Substitutions in a minibinder against a DUF3164 family protein

The target was a DUF3164 family protein from Fusobacterium.

Target sequence: MDIKNLTAEEKEALRKQFLEEEKQKEIKRKEKIKEYKGIVDETVRENFNKVEKLAEILKNTKLEIFRSFEAILELKEELYGIKETQRSHTFTTSDGNLSIIIGHRVIDSFDDTVHSGVAKVKDYISKLTTNEQPELEKLIDLLLKKDKNGNLKASRVLELEAIANENGNETLLEGVKIIKEAYKPSKSSTYVEAYYKDKTGRMISVPLSITSVIEEKNGEDKERTN

Starting binder sequence: MEELIKKYREFLKDMRRRYSGFFLAIALFLLGQFVQGIKDMKEMDNPKEREELRQELLEDILELRSIYRKEKSLSEQQKREIDDFVDALLKALN

Backbone model:
Amino acid sequence: MDIKNLTAEEKEALRKQFLEEEKQKEIKRKEKIKEYKGIVDETVRENFNKVEKLAEILKNTKLEIFRSFEAILELKEELYGIKETQRSHTFTTSDGNLSIIIGHRVIDSFDDTVHSGVAKVKDYISKLTTNEQPELEKLIDLLLKKDKNGNLKASRVLELEAIANENGNETLLEGVKIIKEAYKPSKSSTYVEAYYKDKTGRMISVPLSITSVIEEKNGEDKERTN
Amino acid sequence: MEELIKKYREFLKDMRRRYSGFFLAIALFLLGQFVQGIKDMKEMDNPKEREELRQELLEDILELRSIYRKEKSLSEQQKREIDDFVDALLKALN
């Protein structure tokens, strides 16, 4: 079609055709975007369901393992007259090839008021000094050093209270009291670990987290010695 | 390990009988925490977690040593006595 020889009416028809084609392109683009979003939603739901099923299996397996070894701990007490008070217990087959560890972790946690308590303790320590006491300040910083999760260790707070009581300092005790009242320990943190001895005699951890699972191409490297 | 715990208890009892002071009380408590940390480390079966705890303990023990060695309220005798126990901690880490 030669656009130079068109009438005004013919030029307008081409313009309308072009605009309609651009409109159809945009409609198709929007449809593809909507289809993409639907595919993402479905894919997320399917894979989330897989993760939920795995989490339930982990929970049930953990409970079964704890029940099994609680019965064994009772038998150990009867046979040896020893009451186990440890937070973790290791059970190993007589050939040494398989081990299971069960235990409890106390996860120390503190609510937001803990920052006020720490500030009071540090403020008291700075006021003890009519002169600079930089080593005492460093010692308190080491004592109240947070773990890698950002939490104070509860045992350090309890001992600081004991020391403060022995020295009779009310301001220090008030700061420690605020820290203690912020304390919200998790009492439900329990764990299971499992190890096997490979053909070279090394103890290998069974991966129980998605991050620690060995990728496909290494699947032949680790055999149990049974 | 039972020997280290017994050594700590005897050290703690002796130091508390002979000396007093707020700085020393906190330092002695931290030494006990390091003894417990070494016990926890030795009871770990996961090699990666054990090495992470070992490094954390080493850093904290060395930091404590740097702090009390500069503390003016401690006598040189007190610092040497604490050094002797810290050396036992460092040996137990290796």

All structures and changes in binding were predicted by computation, and none was measured.

Trial 1. Phe22 to Lys, Leu30 to Ile and Phe34 to Ile together reduced predicted affinity relative to the starting binder, which remained the baseline. Phe22 had rested on the target's Leu136, Ile163 and Leu172, whereas Lys22 lay against target Leu128, and the binder shifted. Ile30 kept the old contacts, and position 34 had no steady ones. A charge probably suited the nonpolar patch poorly, but its effect was not isolated.

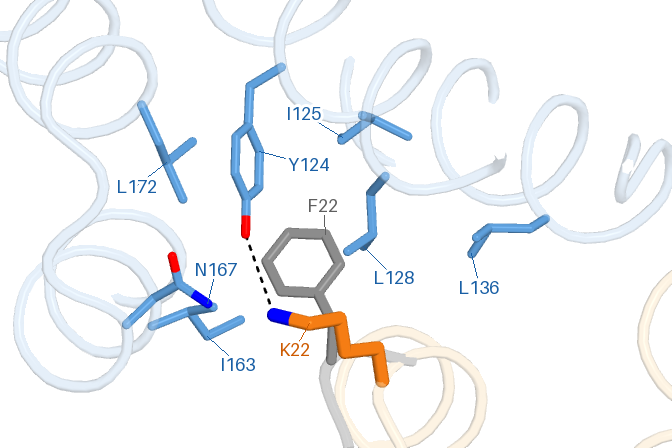
Phe22 to Lys is shown with the old side chain gray, the new one orange, and target residues including Leu128, Leu136, Ile163 and Leu172 blue. Dashes in these pictures mark polar contacts in a single prediction; the discussion ignores those that don't recur across predictions.

Trial 2. With Leu30 to Ile, Ile67 to Val and Phe85 to Val, the binder was predicted to come out behind the baseline. The shorter Val67, on helix 3, retained the target's Glu135, Lys138 and Leu139 but no longer reached Leu142, which may have contributed. Position 30 kept its partners, and position 85 made no steady target contact.

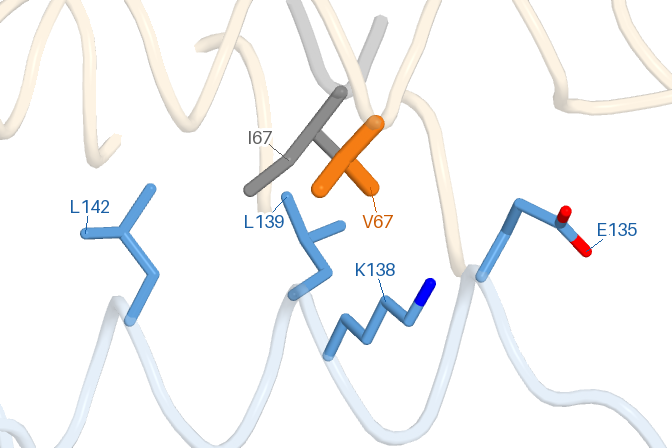
Ile67 to Val is shown with target Glu135, Lys138, Leu139 and Leu142.

Trial 3. When Phe22 to Ile was introduced, predicted binding was essentially unchanged, and the baseline stood. Ile22 only grazed the target's Ile125, Leu136 and Asn167, giving up the ring's closer packing. An aromatic ring thus seemed dispensable at this position on helix 2.

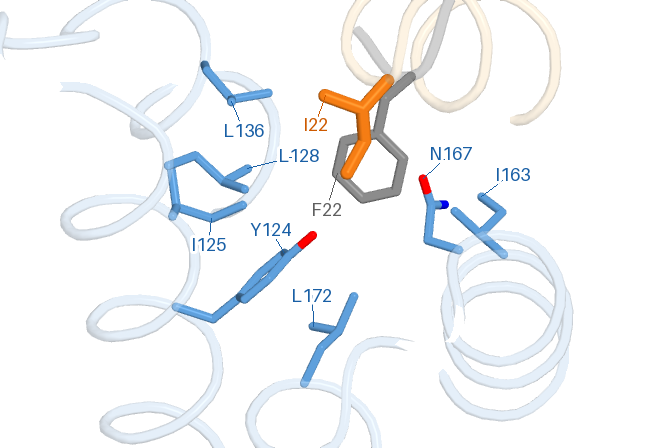
Phe22 to Ile is shown with target residues including Ile125, Leu136, Ile163 and Asn167.

Trial 4. The binder was modified through Phe23 to Asp, Ile26 to Tyr and Gln33 to Thr, all on helix 2, and its predicted affinity fell. Asp23 lost the ring's contacts with target Glu135, Leu136 and Leu139, while Tyr26 kept target Leu139 but lost Leu143. The binder shifted, and Thr33 met target Arg156 and Glu159. Placing polar groups opposite leucines probably cost more than the new contacts returned.

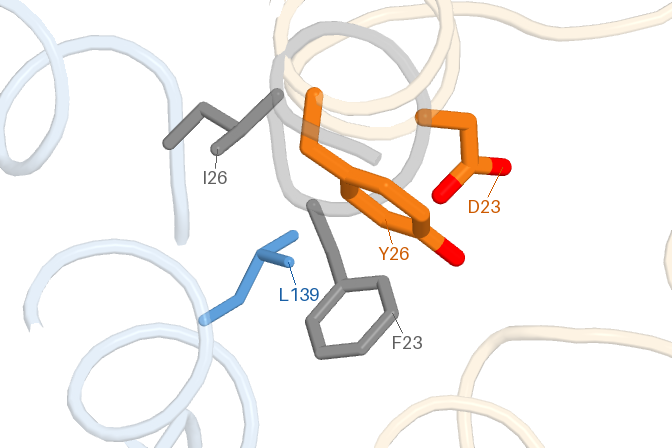
Ile26 to Tyr and Phe23 to Asp are shown with target Leu139, the old binder overlaid on the new pose.

Trial 5. The binder with Glu71 to Met was predicted to outbind the baseline and replaced it. In the loop after helix 3, Glu71 had lain against the target's Glu135. Met71 touched both that residue and target Glu132, to which binder Lys72 gained a backbone hydrogen bond, while helix 2 gained some contacts and lost others. Removing a negative charge beside these glutamates plausibly helped the loop settle.

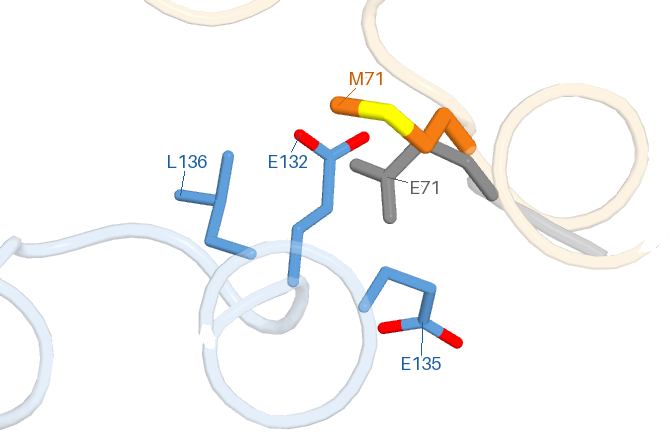
Glu71 to Met is shown with target Glu132, Glu135 and Leu136.

Trial 6. The Phe22 to Met variant kept about the same predicted affinity and was not adopted. Where the ring had covered target Ile140, Ile163 and Leu172, methionine retained only Ile163. As in trial 3, the position appeared tolerant of another nonpolar side chain.

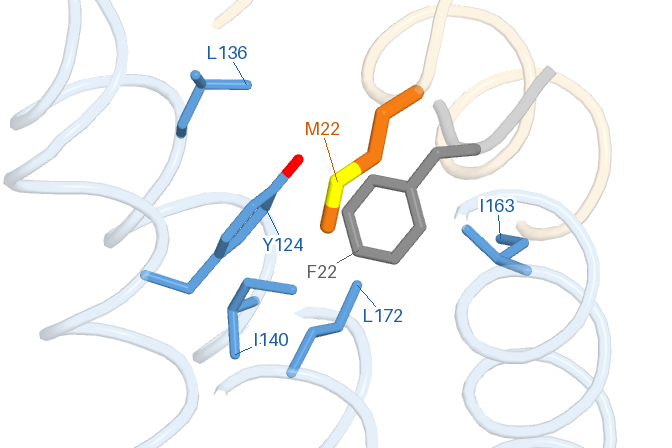
Phe22 to Met is shown with target residues including Ile140, Ile163 and Leu172.

Trial 7. Ile67 to Ser greatly reduced predicted affinity. Isoleucine had fitted against the target's Glu135, Lys138 and Leu139. Serine kept Leu139 and formed a hydrogen bond to Glu135, but lost Lys138, and binder Phe22 parted from target Ile140. A hydrogen bond, which must compete with water, was apparently a poor exchange for nonpolar bulk.

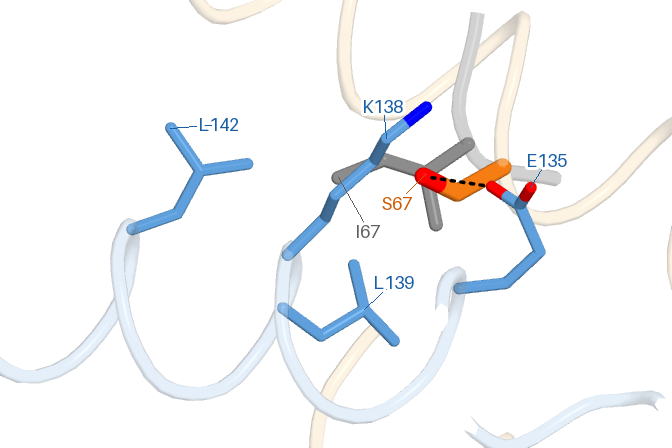
Ile67 to Ser is shown with target Glu135, Lys138, Leu139 and Leu142.

Trial 8. With Phe22 to Met, Gln33 to Glu and Glu56 to Tyr, the binder was predicted to come out ahead and became the baseline. Gln33 had only brushed target Ser155 and Arg156, whereas Glu33 formed a salt bridge with the arginine. On helix 3, Tyr56 exchanged a glancing contact with target Lys145 for packing against Asp147 and Lys148, and binder Leu53 also reached Lys148. Met22 again rested on target Ile163. Since it had been neutral alone, the gain probably came from Glu33, Tyr56 or both.

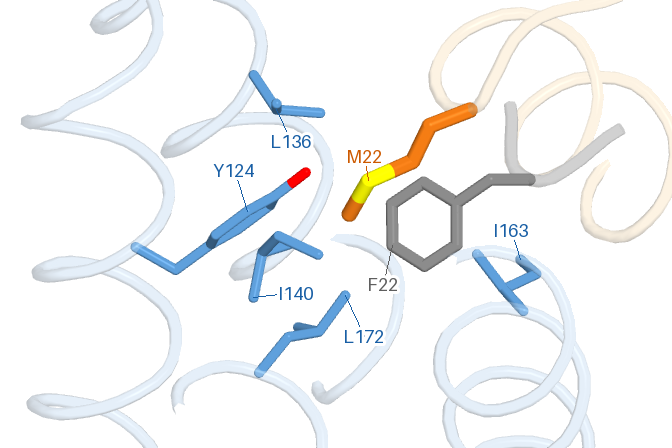
Phe22 to Met is shown among target Tyr124, Leu136, Ile140, Ile163 and Leu172.

Trial 9. When Glu63 to Leu was introduced on helix 3, predicted binding stayed about level, and the substitution was not kept. Both side chains leaned on target Leu142, so a more hydrophobic residue seemed to add little to that contact.

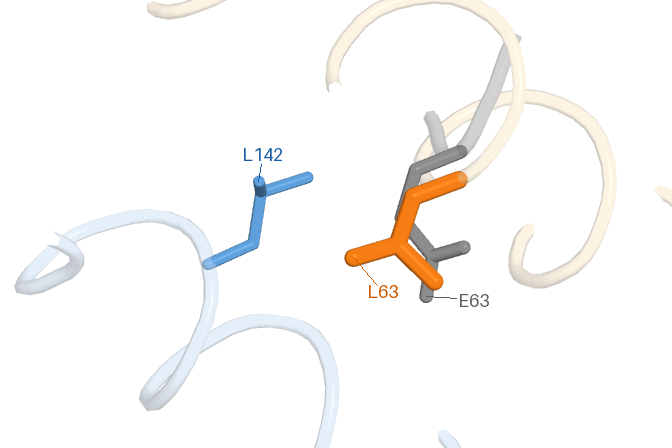
Glu63 to Leu is shown with target Leu142.

Trial 10. The binder was modified through Ala27 to Val, and its predicted affinity rose, giving a new baseline. Alanine on helix 2 had scarcely reached target Leu139, whereas valine sat against it. Binder Phe23 also gained target Ile125 and Leu128, although Ile26 lost target Ile163 and Met71 lost target Glu135. The added methyl groups probably filled a small gap over the nonpolar surface.

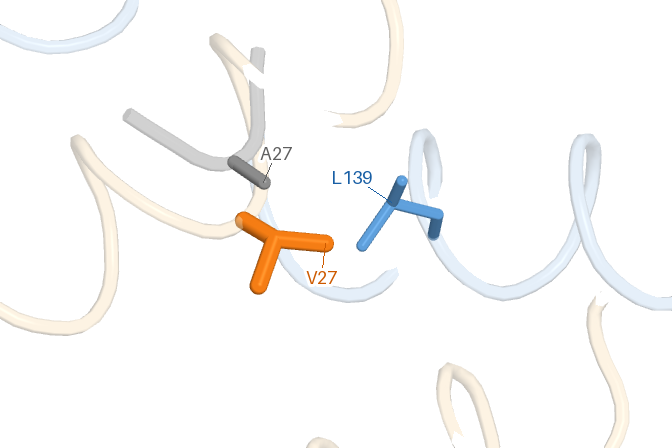
Ala27 to Val is shown with target Leu139.

Trial 11. The binder with Phe23 to His, Phe29 to Ile and Ser73 to Arg was predicted to underperform the baseline by a wide margin. Phe23 had spanned target Ile125, Leu128, Leu136 and Leu139, but the more polar histidine held only Leu136. Ile29 kept target Glu159 and gained Ile163 while losing Leu143 and Arg156. In the loop, Arg73 retained the backbone hydrogen bond to target Glu132 but lost serine's additional one. Removal of the phenyl rings was a likely cause, though no substitution was isolated.

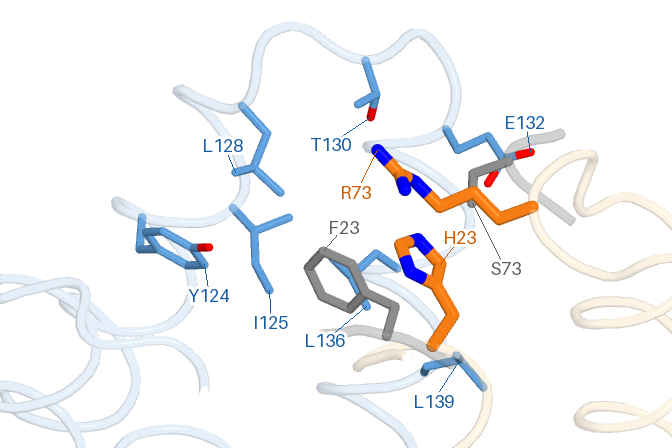
Phe23 to His and Ser73 to Arg are shown with target residues including Ile125, Leu128, Glu132, Leu136 and Leu139.

Trial 12. The variant with Leu30 to Phe, Tyr56 to Val and Lys72 to Arg suffered a large loss of predicted affinity. Tyr56 had hydrogen bonded to the backbone of target Lys146 and Asp147 and lain against Asp147 and Lys148, whereas Val56 made no lasting contact. Phe30 and Arg72 kept the old partners, but the binder shifted and Phe23 left target Ile125 and Leu128. Both the missing tyrosine and the extra bulk at position 30 may have contributed.

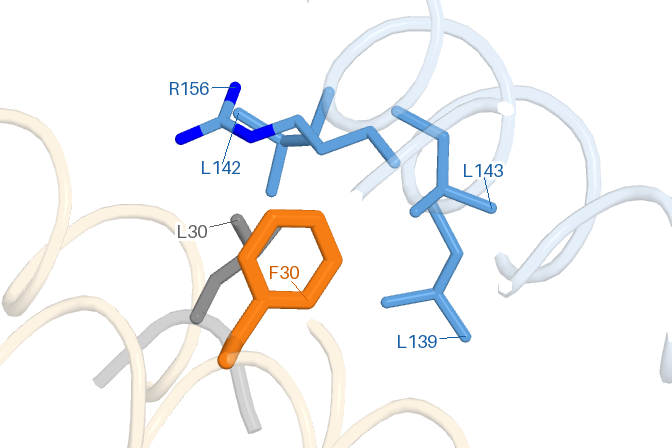
Leu30 to Phe is shown with target Leu139, Leu142, Leu143 and Arg156.

Trial 13. Phe23 to Ile, Phe29 to Ile and Asp45 to Asn together sharply reduced predicted affinity. Ile23 held only target Leu136, and Ile29 again lost target Leu143 and Arg156. The loop residue Asn45 merely skimmed target Glu193 and Tyr195, while binder Tyr56 lost its packing. Hydrophobic character alone seemed insufficient to replace the pair of broad rings.

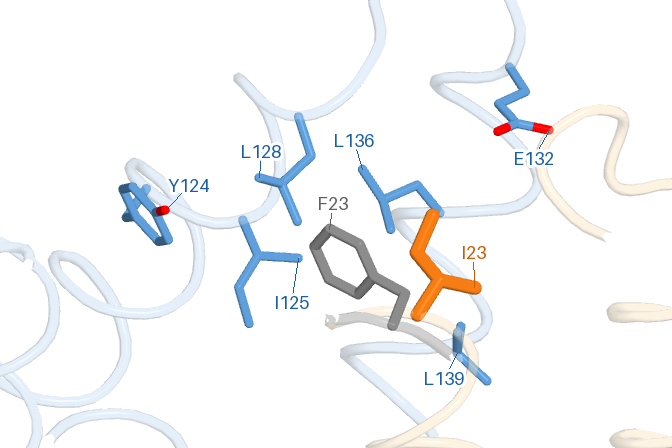
Phe23 to Ile is shown with target residues including Ile125, Leu128, Leu136 and Leu139.

Trial 14. With Phe29 to Val alone, the binder was predicted to come out behind the baseline. Valine kept target Glu159 but lost Leu143 and Arg156, and binder Phe23 lost target Ile125, Leu128 and Leu139. The ring at position 29 probably both supplied packing and helped seat the rest of helix 2.

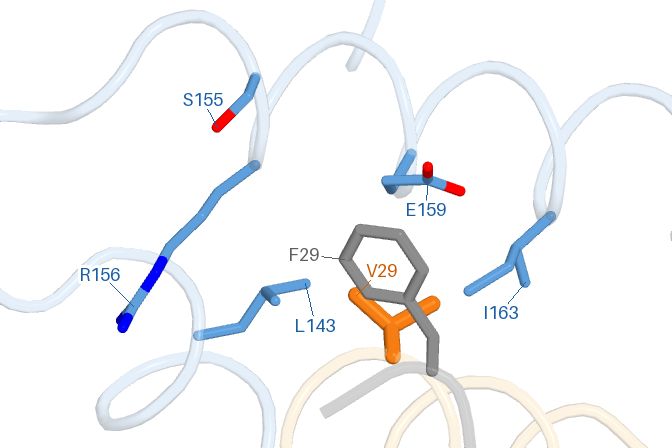
Phe29 to Val is shown with target residues including Leu143, Arg156 and Glu159.

Trial 15. When Arg16 to Trp, Phe29 to Ala and Leu30 to Met were introduced, predicted binding was greatly weakened. Ala29, like valine, retained only target Glu159. Met30 preserved contact with target Leu142 and Leu143, and position 16 on helix 1 hardly met the target before or after. The result fitted a need for bulk at position 29, although the other substitutions may have added to the loss.

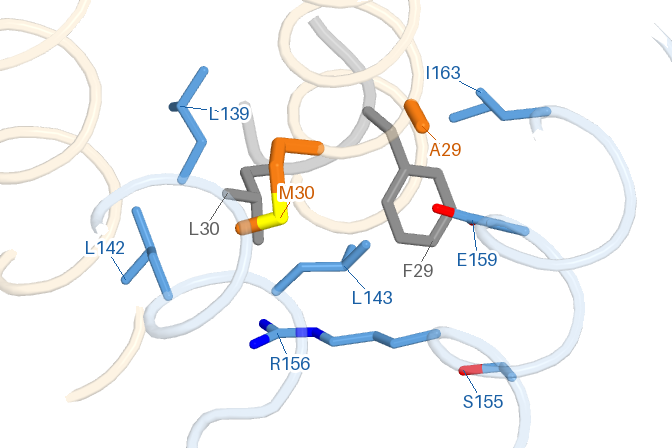
Leu30 to Met and Phe29 to Ala are shown with target residues including Leu142, Leu143, Arg156 and Glu159.

Trial 16. The binder was modified through Leu30 to Ile alone, and its predicted affinity fell. Both isomers touched target Leu142 and Leu143, so the contacts did not explain the result. Isoleucine branches nearer the backbone and may have fitted the helix less well. The same substitution may therefore have contributed to the losses in trials 1 and 2.

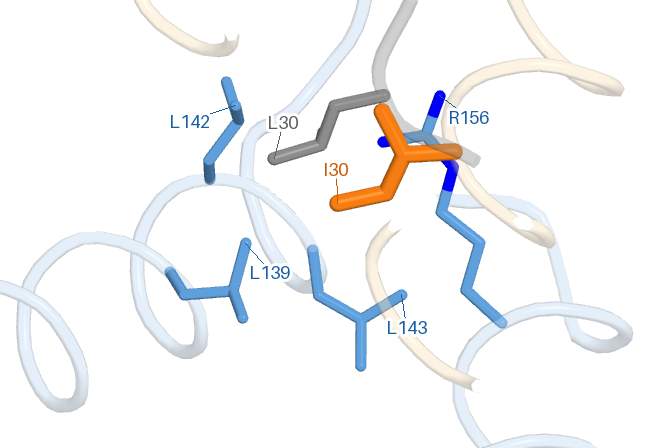
Leu30 to Ile is shown with target Leu139, Leu142, Leu143 and Arg156.

Trial 17. The binder with Met22 to Phe, Asn46 to Asp and Tyr56 to Glu was predicted to underperform the baseline. Phe22 kept target Ile163 and Leu172 and traded Tyr124 for Leu160 and Ala164, while loop position 46 made no steady contact. Glu56 lost the tyrosine's hydrogen bonds and only grazed target Lys148. Because Phe and Met had earlier been interchangeable at position 22, losing Tyr56 was the likeliest cause.

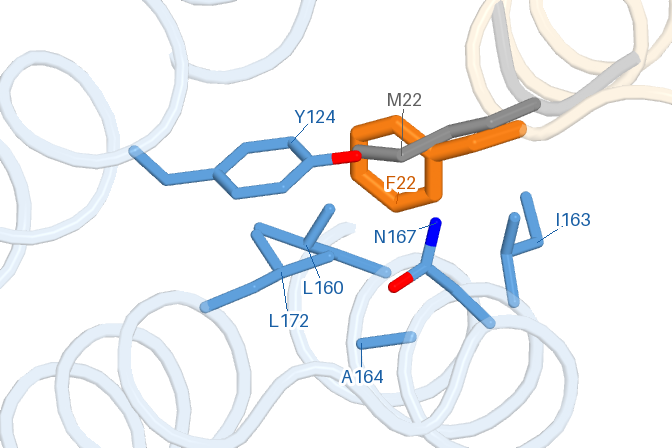
Met22 to Phe is shown with target residues including Tyr124, Leu160, Ile163, Ala164 and Leu172.

The best design was the baseline reached in trial 10, which was predicted to bind far better than the starting binder, with a confidently modelled interface. It carried Phe22 to Met, Ala27 to Val, Gln33 to Glu, Glu56 to Tyr and Glu71 to Met.

Final binder sequence: MEELIKKYREFLKDMRRRYSGMFLAIVLFLLGEFVQGIKDMKEMDNPKEREELRQYLLEDILELRSIYRKMKSLSEQQKREIDDFVDALLKALN

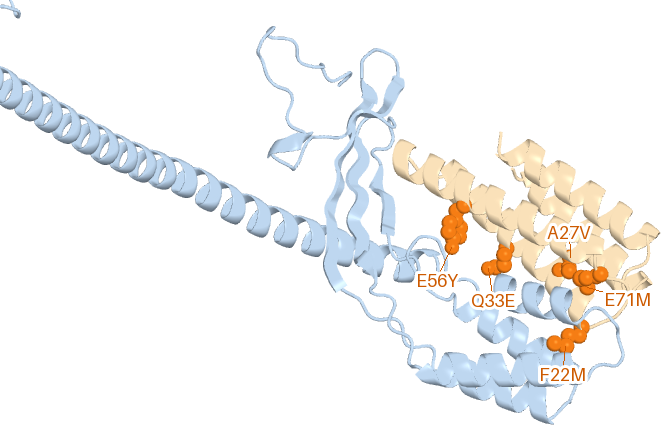
The final complex is shown with the target pale blue, the binder pale orange and the substituted side chains as orange spheres.

The predictions favored a nonpolar binder face over the target's Leu136, Leu139, Leu142, Leu143 and Ile163. Helix 2 supplied aromatic rings at positions 23 and 29, with Ile26, Val27 and Leu30 alongside, and helix 3 added Leu64 and the bulk of Ile67. Single substitutions supported Val27, Phe29, Leu30 and Ile67, whereas the case for Phe23 and Ile26 rested on combined changes. Position 22 accepted Phe, Ile or Met, and position 63 accepted Glu or Leu.

Around this face, the predictions favored an uncharged Met71 near the target's Glu132 and Glu135. They also favored, in combination, an acidic Glu33 facing target Lys153 and Arg156 and a Tyr56 reaching the target loop from Lys146 to Lys148. They argued against shrinking positions 29 or 67, placing polar groups at 23 or 26, removing the tyrosine at 56, and exchanging Leu30 even for its isomer.